Student: The target is a phosphoesterase from Thermoprotei. Its site spans helices and loops, mixing hydrophobic side chains with polar and charged ones.

Target sequence: MARVAVVSDSHDSLEAIRLFVNSLKNENVEAVIHAGDIISPFALRMFSGYRLYAVFGNNDGEKLLLKKTADEIGAVLSEQPMLVRVGSFDIAVLHGVDGLDVSRRLARALAKSGEFRLVVYGHTHRVDVERIGDALVVNPGTLSGYLAEKRTFAIVDLEKLEAEIVEL

Starting minibinder, 80 residues: QREIENVEVLEYAYDEKYNEGMLTVKLPDGIIVYIYYIDDNGKSYSYKYSNYYIDRVRVSDDGDILYVYFKDGTYIRARI

Here is the predicted structure of the unmutated complex.
Amino acid sequence: MARVAVVSDSHDSLEAIRLFVNSLKNENVEAVIHAGDIISPFALRMFSGYRLYAVFGNNDGEKLLLKKTADEIGAVLSEQPMLVRVGSFDIAVLHGVDGLDVSRRLARALAKSGEFRLVVYGHTHRVDVERIGDALVVNPGTLSGYLAEKRTFAIVDLEKLEAEIVEL
Amino acid sequence: QREIENVEVLEYAYDEKYNEGMLTVKLPDGIIVYIYYIDDNGKSYSYKYSNYYIDRVRVSDDGDILYVYFKDGTYIRARI
Repeated sequence: MARVAVVSDSHDSLEAIRLFVNSLKNENVEAVIHAGDIISPFALRMFSGYRLYAVFGNNDGEKLLLKKTADEIGAVLSEQPMLVRVGSFDIAVLHGVDGLDVSRRLARALAKSGEFRLVVYGHTHRVDVERIGDALVVNPGTLSGYLAEKRTFAIVDLEKLEAEIVEL
Repeated sequence: QREIENVEVLEYAYDEKYNEGMLTVKLPDGIIVYIYYIDDNGKSYSYKYSNYYIDRVRVSDDGDILYVYFKDGTYIRARI
């Protein structure tokens, strides 16, 4: 079974990241996908126990420091969009752009292309799960809780094409 | 230097392995400021969520207060 954890907009909330990492111990995930706004090397290092694929968000201002930290922990970190392959499944990862409706529209367009099993985006701080043909669009919401009512992430089953939103 | 009062400390951590600190505060106007610094003479480097540019960071003599000075001439005090 191909399972991934999807998280976004963790915004240096070390407590929320700790809770997230602890919750994954029972999830048997092959990778963690982070859709951006990690912020500091402190937060990024907390993901070191997992195969991490991350894109920069609009608040990831210290990109050289973050990239150095990513290299040290064996994480893949780059500008959006990122293409990730898990098992036989292709995944597109975005953070998003100015215009919150635009971010969702881009993610949906990628899903409609037929090129990806999963399209991940963040930035909006709002949970979004939508099946489009044989693809799933997922925004896991924000992990941080600083700018939203709930701390959330997603667990995605790529074979079943299902997402579970988990509240911390 | 003018103090921004009534800040709320959301999180603070220091990592001796890297000589690095992080501080997240909520200002009285609701803006959240993310501070990351390298403990080399208290210098800091990163904040992206607001218009605040950090000039320097200093730890009090007793080690219990972090002073963050901004380039606009204001500062905060955070009990750590």

How do they meet?

Tutor: The binder presents a face of four strands. Its A13, D15, E20, M22 and Y36 gather around target F42, while its L10, T24, I32 and Y34 lie against target Y146. All structures and binding effects here are computed, and would take experiments to confirm.

Student: With that design as the baseline, what happens to affinity when Y36H is introduced into the binder?

Tutor: Predicted affinity falls. Y36, on the third strand, rests against target S40, P41 and F42, and the mutant has no reliable placement. Histidine's smaller, more polar ring probably covers that patch less well, so tyrosine stays.

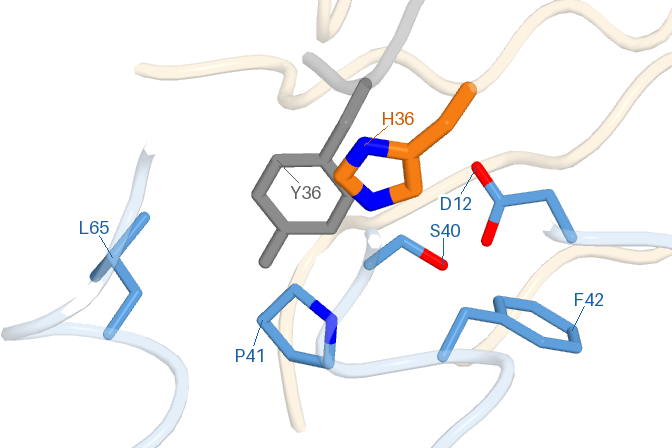
Y36H near target S40, P41 and F42, with the old side chain gray, the new one orange and target residues blue. These views use one predicted model apiece and draw its polar contacts as dashes; the text follows the consensus of the predictions, so the two can differ.

Student: Relative to the baseline, is the Y14I mutant a tighter or a looser binder?

Tutor: Tighter, by prediction, and it becomes the baseline. Both side chains only graze target F42 from the first strand, so contacts here don't explain the gain. Isoleucine suits strands and may help set the local shape.

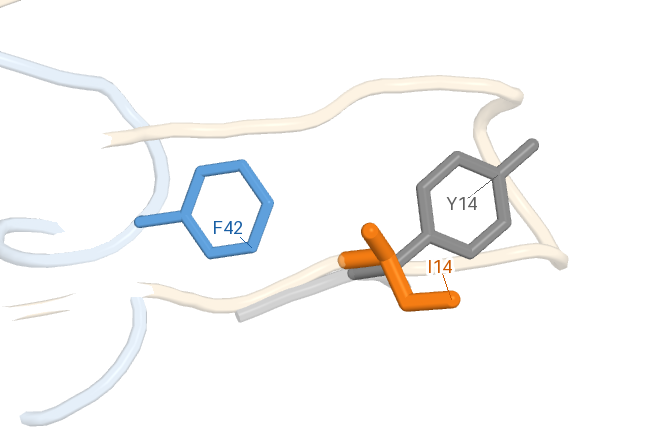
Y14I beside target F42.

Student: Do A13G, D15S and E20D together weaken or strengthen binding?

Tutor: They greatly weaken predicted binding. All three original residues, on the first two strands, touch target F42, and E20 forms a salt bridge with target R45. The mutant cannot be placed with confidence, and no single edit can be blamed.

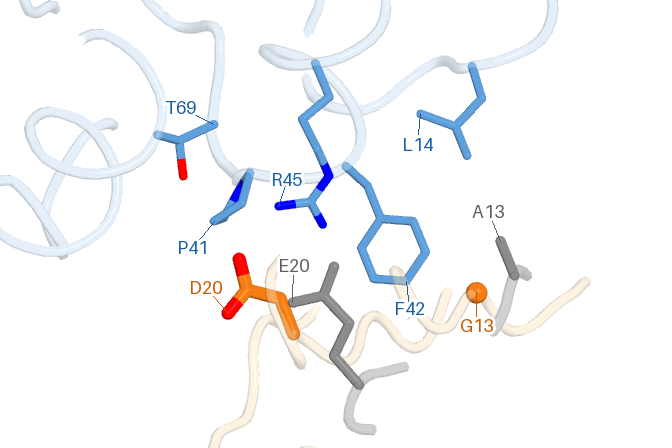
E20D and A13G overlaid on the baseline pose, near target L14, F42 and R45.

Student: What is the predicted effect of Y34T on complex formation?

Tutor: It is strongly disfavoured. From the third strand, Y34 hydrogen-bonds to target H11 and nestles among H11, I39 and Y146. No dependable complex emerges with threonine, which has a hydroxyl but probably lacks the reach and surface to fill that space.

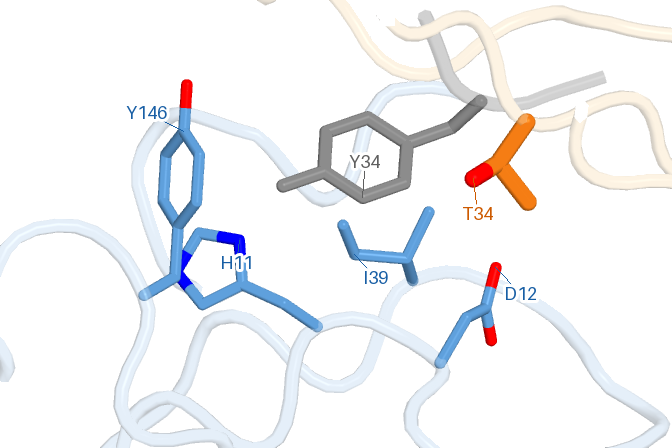
Y34T among target H11, I39 and Y146.

Student: What happens to affinity with A13G, E20D and S44D?

Tutor: Computed affinity falls sharply, and the binding geometry is uncertain. The first two edits again alter residues touching target F42 and R45. Binder S44, on the fourth strand, has no lasting target contact. Its new charge could matter, but the effects cannot be separated.

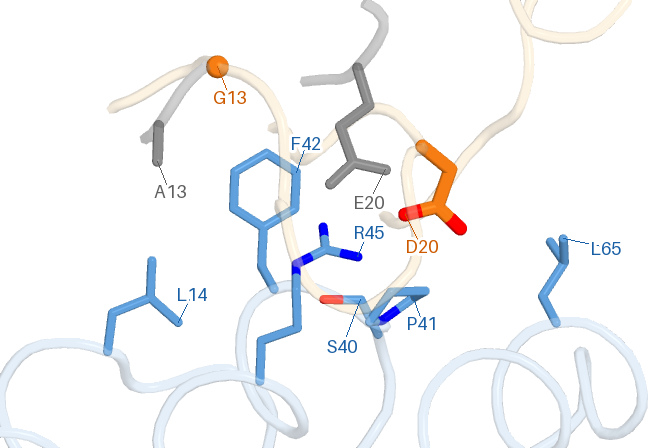
E20D and A13G superimposed on the baseline pose, near target P41, F42 and R45.

Student: Is the mutant with E11D, D15F and Y49F tighter or looser?

Tutor: Much looser in the prediction, with no trustworthy placement. In the baseline, binder E11 hydrogen-bonds to the backbone of target L14, D15 touches target F42, and fourth-strand Y49 meets target N59. Shortening one acid, replacing another with a bulky ring, or removing the hydroxyl could each contribute.

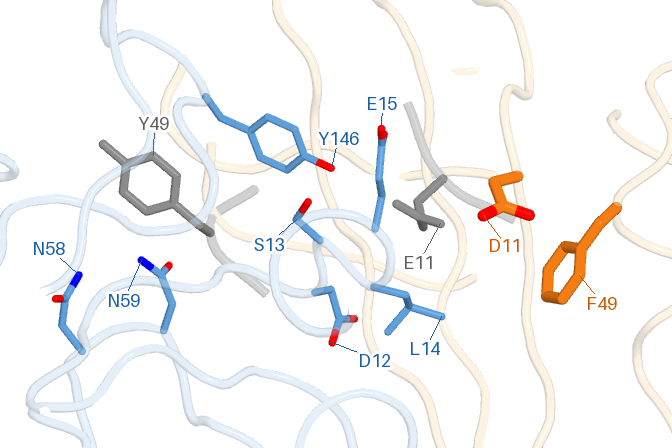
E11D and Y49F overlaid on the baseline pose, near target L14, N59 and Y146.

Student: Do D15E, E20M and I38V weaken or strengthen binding?

Tutor: They weaken modelled binding severely and leave the pose unresolved. Binder D15 and E20 both touch target F42, while third-strand I38 has no consistent target partner. Methionine cannot keep E20's salt bridge to target R45, a plausible cost that this combination doesn't isolate.

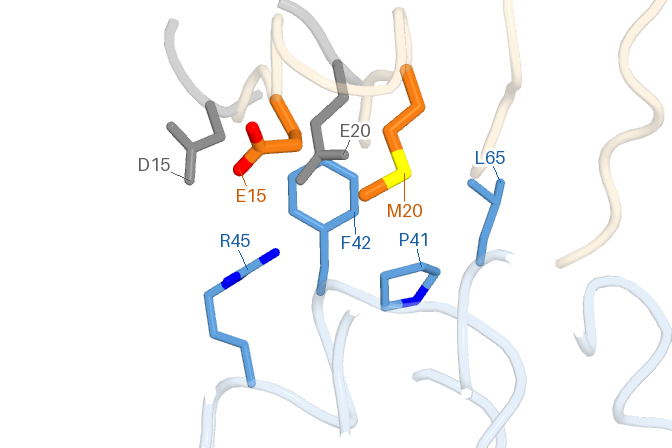
E20M and D15E near target F42 and R45.

Student: How should L10M, D15E and I32L affect complex formation?

Tutor: It is predicted to be strongly disfavoured. Binder E15 still meets target F42, and L32 still meets target Y146. On the first strand, however, M10 loses leucine's steady contact with Y146. The flexible methionine may sit less well there, though the other edits could share the blame.

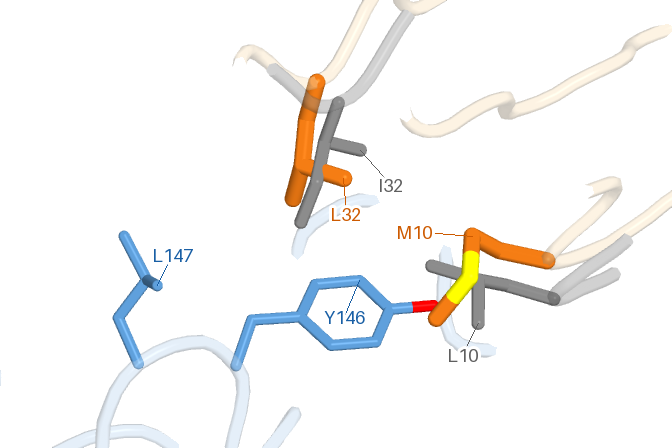
I32L and L10M beside target Y146 and L147.

Student: What happens to affinity with E11A, E20D and Y53G?

Tutor: Predicted affinity rises, and all three join I14 in the baseline. A11 gives up the hydrogen bond to target L14 and only brushes target D12 and Y146. D20 loses contact with target F42 but keeps the salt bridge to R45. Loop position 53 has no stable target contact before or after.

Student: Then where might the gain come from?

Tutor: Binder D15 now also forms a salt bridge with target R45, and binder Y49 gains contact with target I39 and a hydrogen bond to the backbone of N59. Smaller side chains may let the sheet settle differently, but the credit belongs to the set.

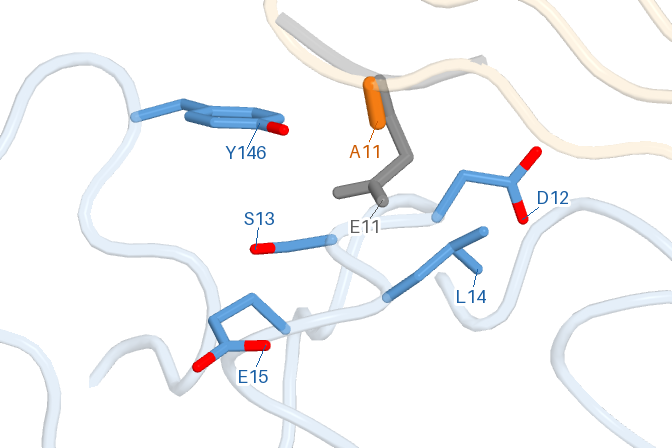
E11A near target D12, L14 and Y146.

Student: Against this baseline, is the mutant with I14T, M22V and Y34E tighter or looser?

Tutor: It is expected to be far looser, and has no convincing pose. Binder I14 only skims target F42, but second-strand M22 spans target D12, L14 and F42, and valine has less reach. Y34E replaces the ring against target H11, I39 and Y146 with a charge. Both changes plausibly cost hydrophobic contact.

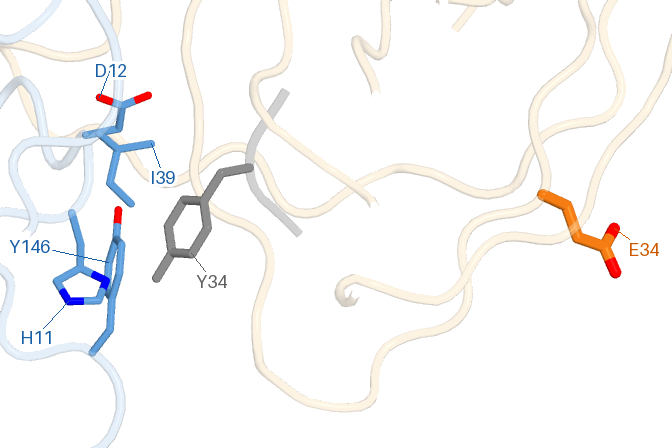
Y34E overlaid on the baseline pose, among target H11, D12, I39 and Y146.

Student: Does L10F weaken or strengthen binding?

Tutor: It weakens predicted binding greatly. Binder L10 leans on target Y146, and with phenylalanine the complex becomes uncertain. Aromatic rings can stack, but this spot seems to suit leucine's smaller, branched shape.

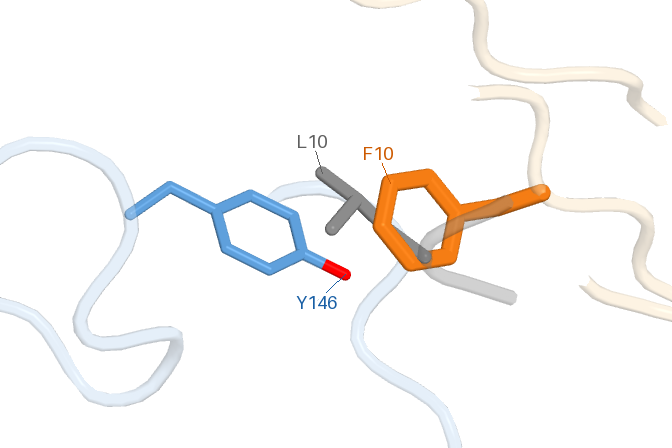
L10F superimposed on the baseline pose beside target Y146.

Student: What is predicted for complex formation with L10Y, D15E and Y34W?

Tutor: It is strongly disfavoured, with no reliable arrangement. Binder L10 and Y34 both touch target Y146, so enlarging them may crowd it. Lengthening D15 may also upset its fit against target F42 and R45. Their separate costs are unknown.

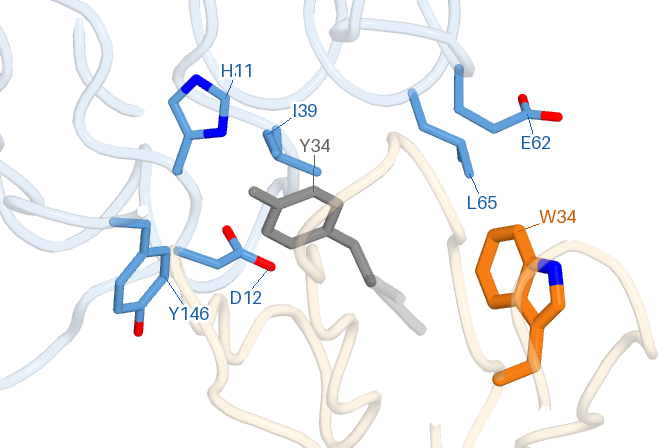
Y34W overlaid on the baseline pose, near target H11, I39 and Y146.

Student: What happens to affinity with the reversal I14Y?

Tutor: Computed affinity falls steeply, and the binder has no clear placement. Its I14 makes only glancing contact with target F42, too little to explain this. Still, isoleucine now beats tyrosine in two backgrounds, suggesting an indirect structural role.

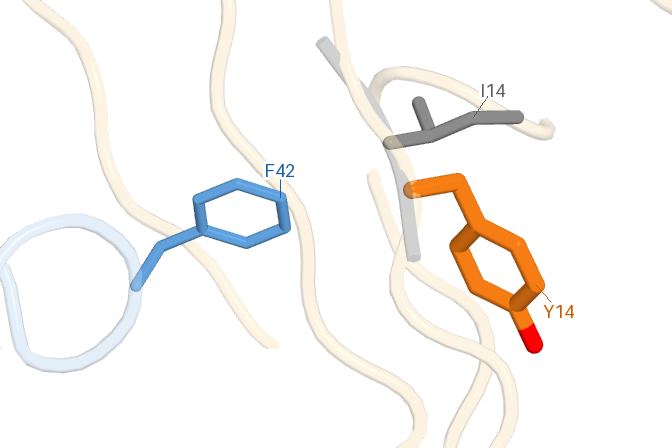
I14Y beside target F42.

Student: Is the mutant with L10H, Y18F and D20E tighter or looser?

Tutor: Far looser as modelled, with its orientation in doubt. L10H puts a polar ring where leucine meets target Y146. Y18F removes the hydroxyl from a loop residue lying against target R45, and D20E lengthens an acid paired with that arginine. Any of these might be responsible.

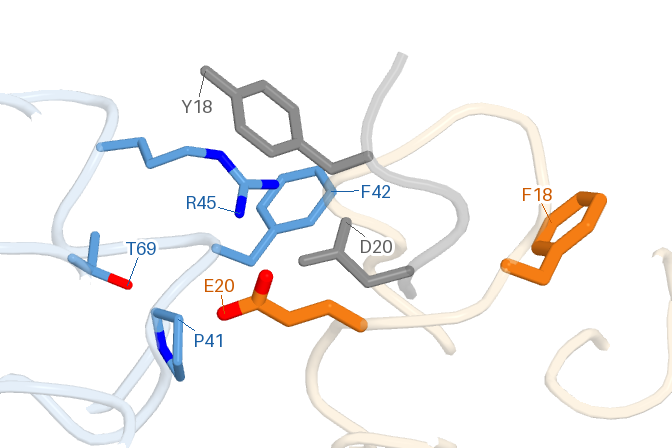
Y18F and D20E overlaid on the baseline pose, near target F42 and R45.

Student: Does Y34W alone weaken or strengthen binding?

Tutor: It weakens predicted binding greatly. Tryptophan still touches target H11, I39 and Y146, adds D12, and hydrogen-bonds to the backbone of H11. Meanwhile, binder L10 loses contact with target Y146. The larger ring may gain its own contacts at the expense of the surrounding fit.

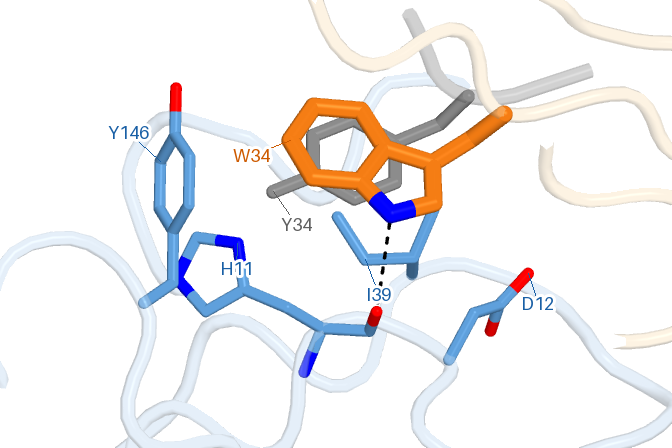
Y34W among target H11, D12, I39 and Y146.

Student: How should Y18K affect complex formation?

Tutor: It is predicted to be heavily disfavoured. Lysine lies against target R45 just as tyrosine does, so the difference is probably chemical. An aromatic ring is a good partner for arginine, whereas lysine brings a like charge.

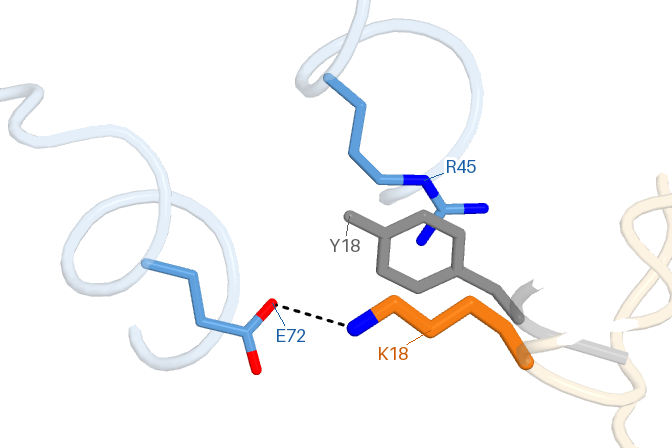
Y18K near target R45 and E72.

Student: What happens to affinity with A13G alone?

Tutor: Predicted affinity rises, and the edit is kept. On the first strand, alanine presses against target F42, while glycine only brushes target L14 and F42. Losing the methyl may ease the fit, though the contacts don't establish that. Both earlier losing mutants with A13G also carry E20D, a pair favoured here, so their losses probably reflect D15S, S44D or the older background.

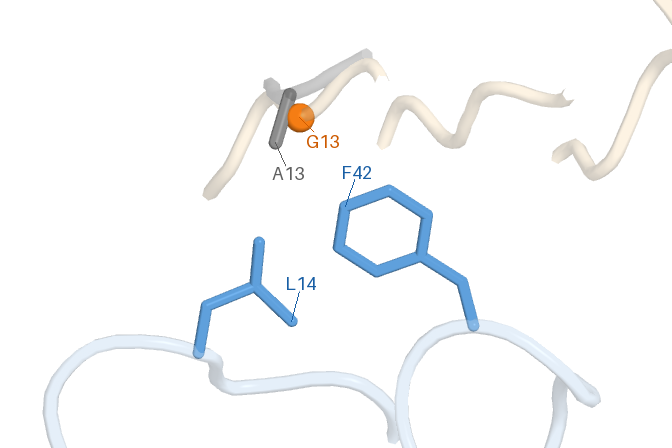
A13G beside target L14 and F42.

Student: Which design comes out best overall?

Tutor: This one, carrying E11A, A13G, Y14I, E20D and Y53G. It is predicted to bind far better than the start, with a confidently modelled interface.

Final sequence: QREIENVEVLAYGIDEKYNDGMLTVKLPDGIIVYIYYIDDNGKSYSYKYSNYGIDRVRVSDDGDILYVYFKDGTYIRARI

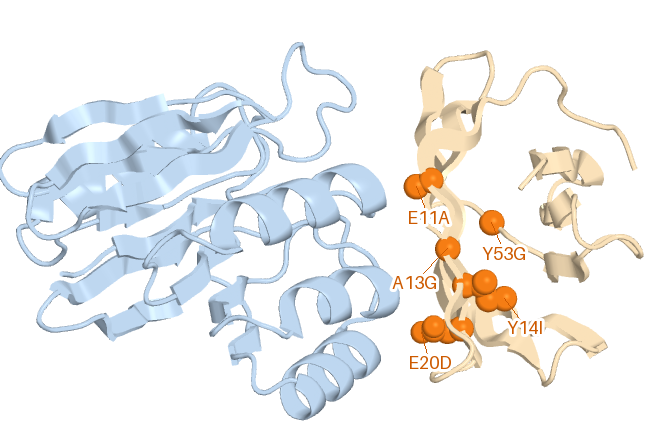
The whole final complex, with the target pale blue, the binder pale orange and side chains that differ from the start as orange spheres.

Student: What does this target want from a binder?

Tutor: The predictions favour tyrosine at binder position 34, hydrogen-bonded to target H11 and fitted against I39 and Y146, with binder L10 and I32 also flanking Y146. At target R45, they favour the short acids D15 and D20 alongside aromatic Y18. Binder M22 and Y36 cover the region around target F42, and binder Y49 reaches target I39, G61, E62 and the backbone of N59. Single edits support the choices at binder positions 10, 18, 34 and 36; the others rest on contacts and combined edits.

On the binder's first strand, the predictions favour isoleucine at 14 and, in this background, glycine at 13. They argue against phenylalanine at 10, a positive charge at 18, threonine or tryptophan at 34, and histidine at 36. Matching shape and charge appears to count for more than adding bulk.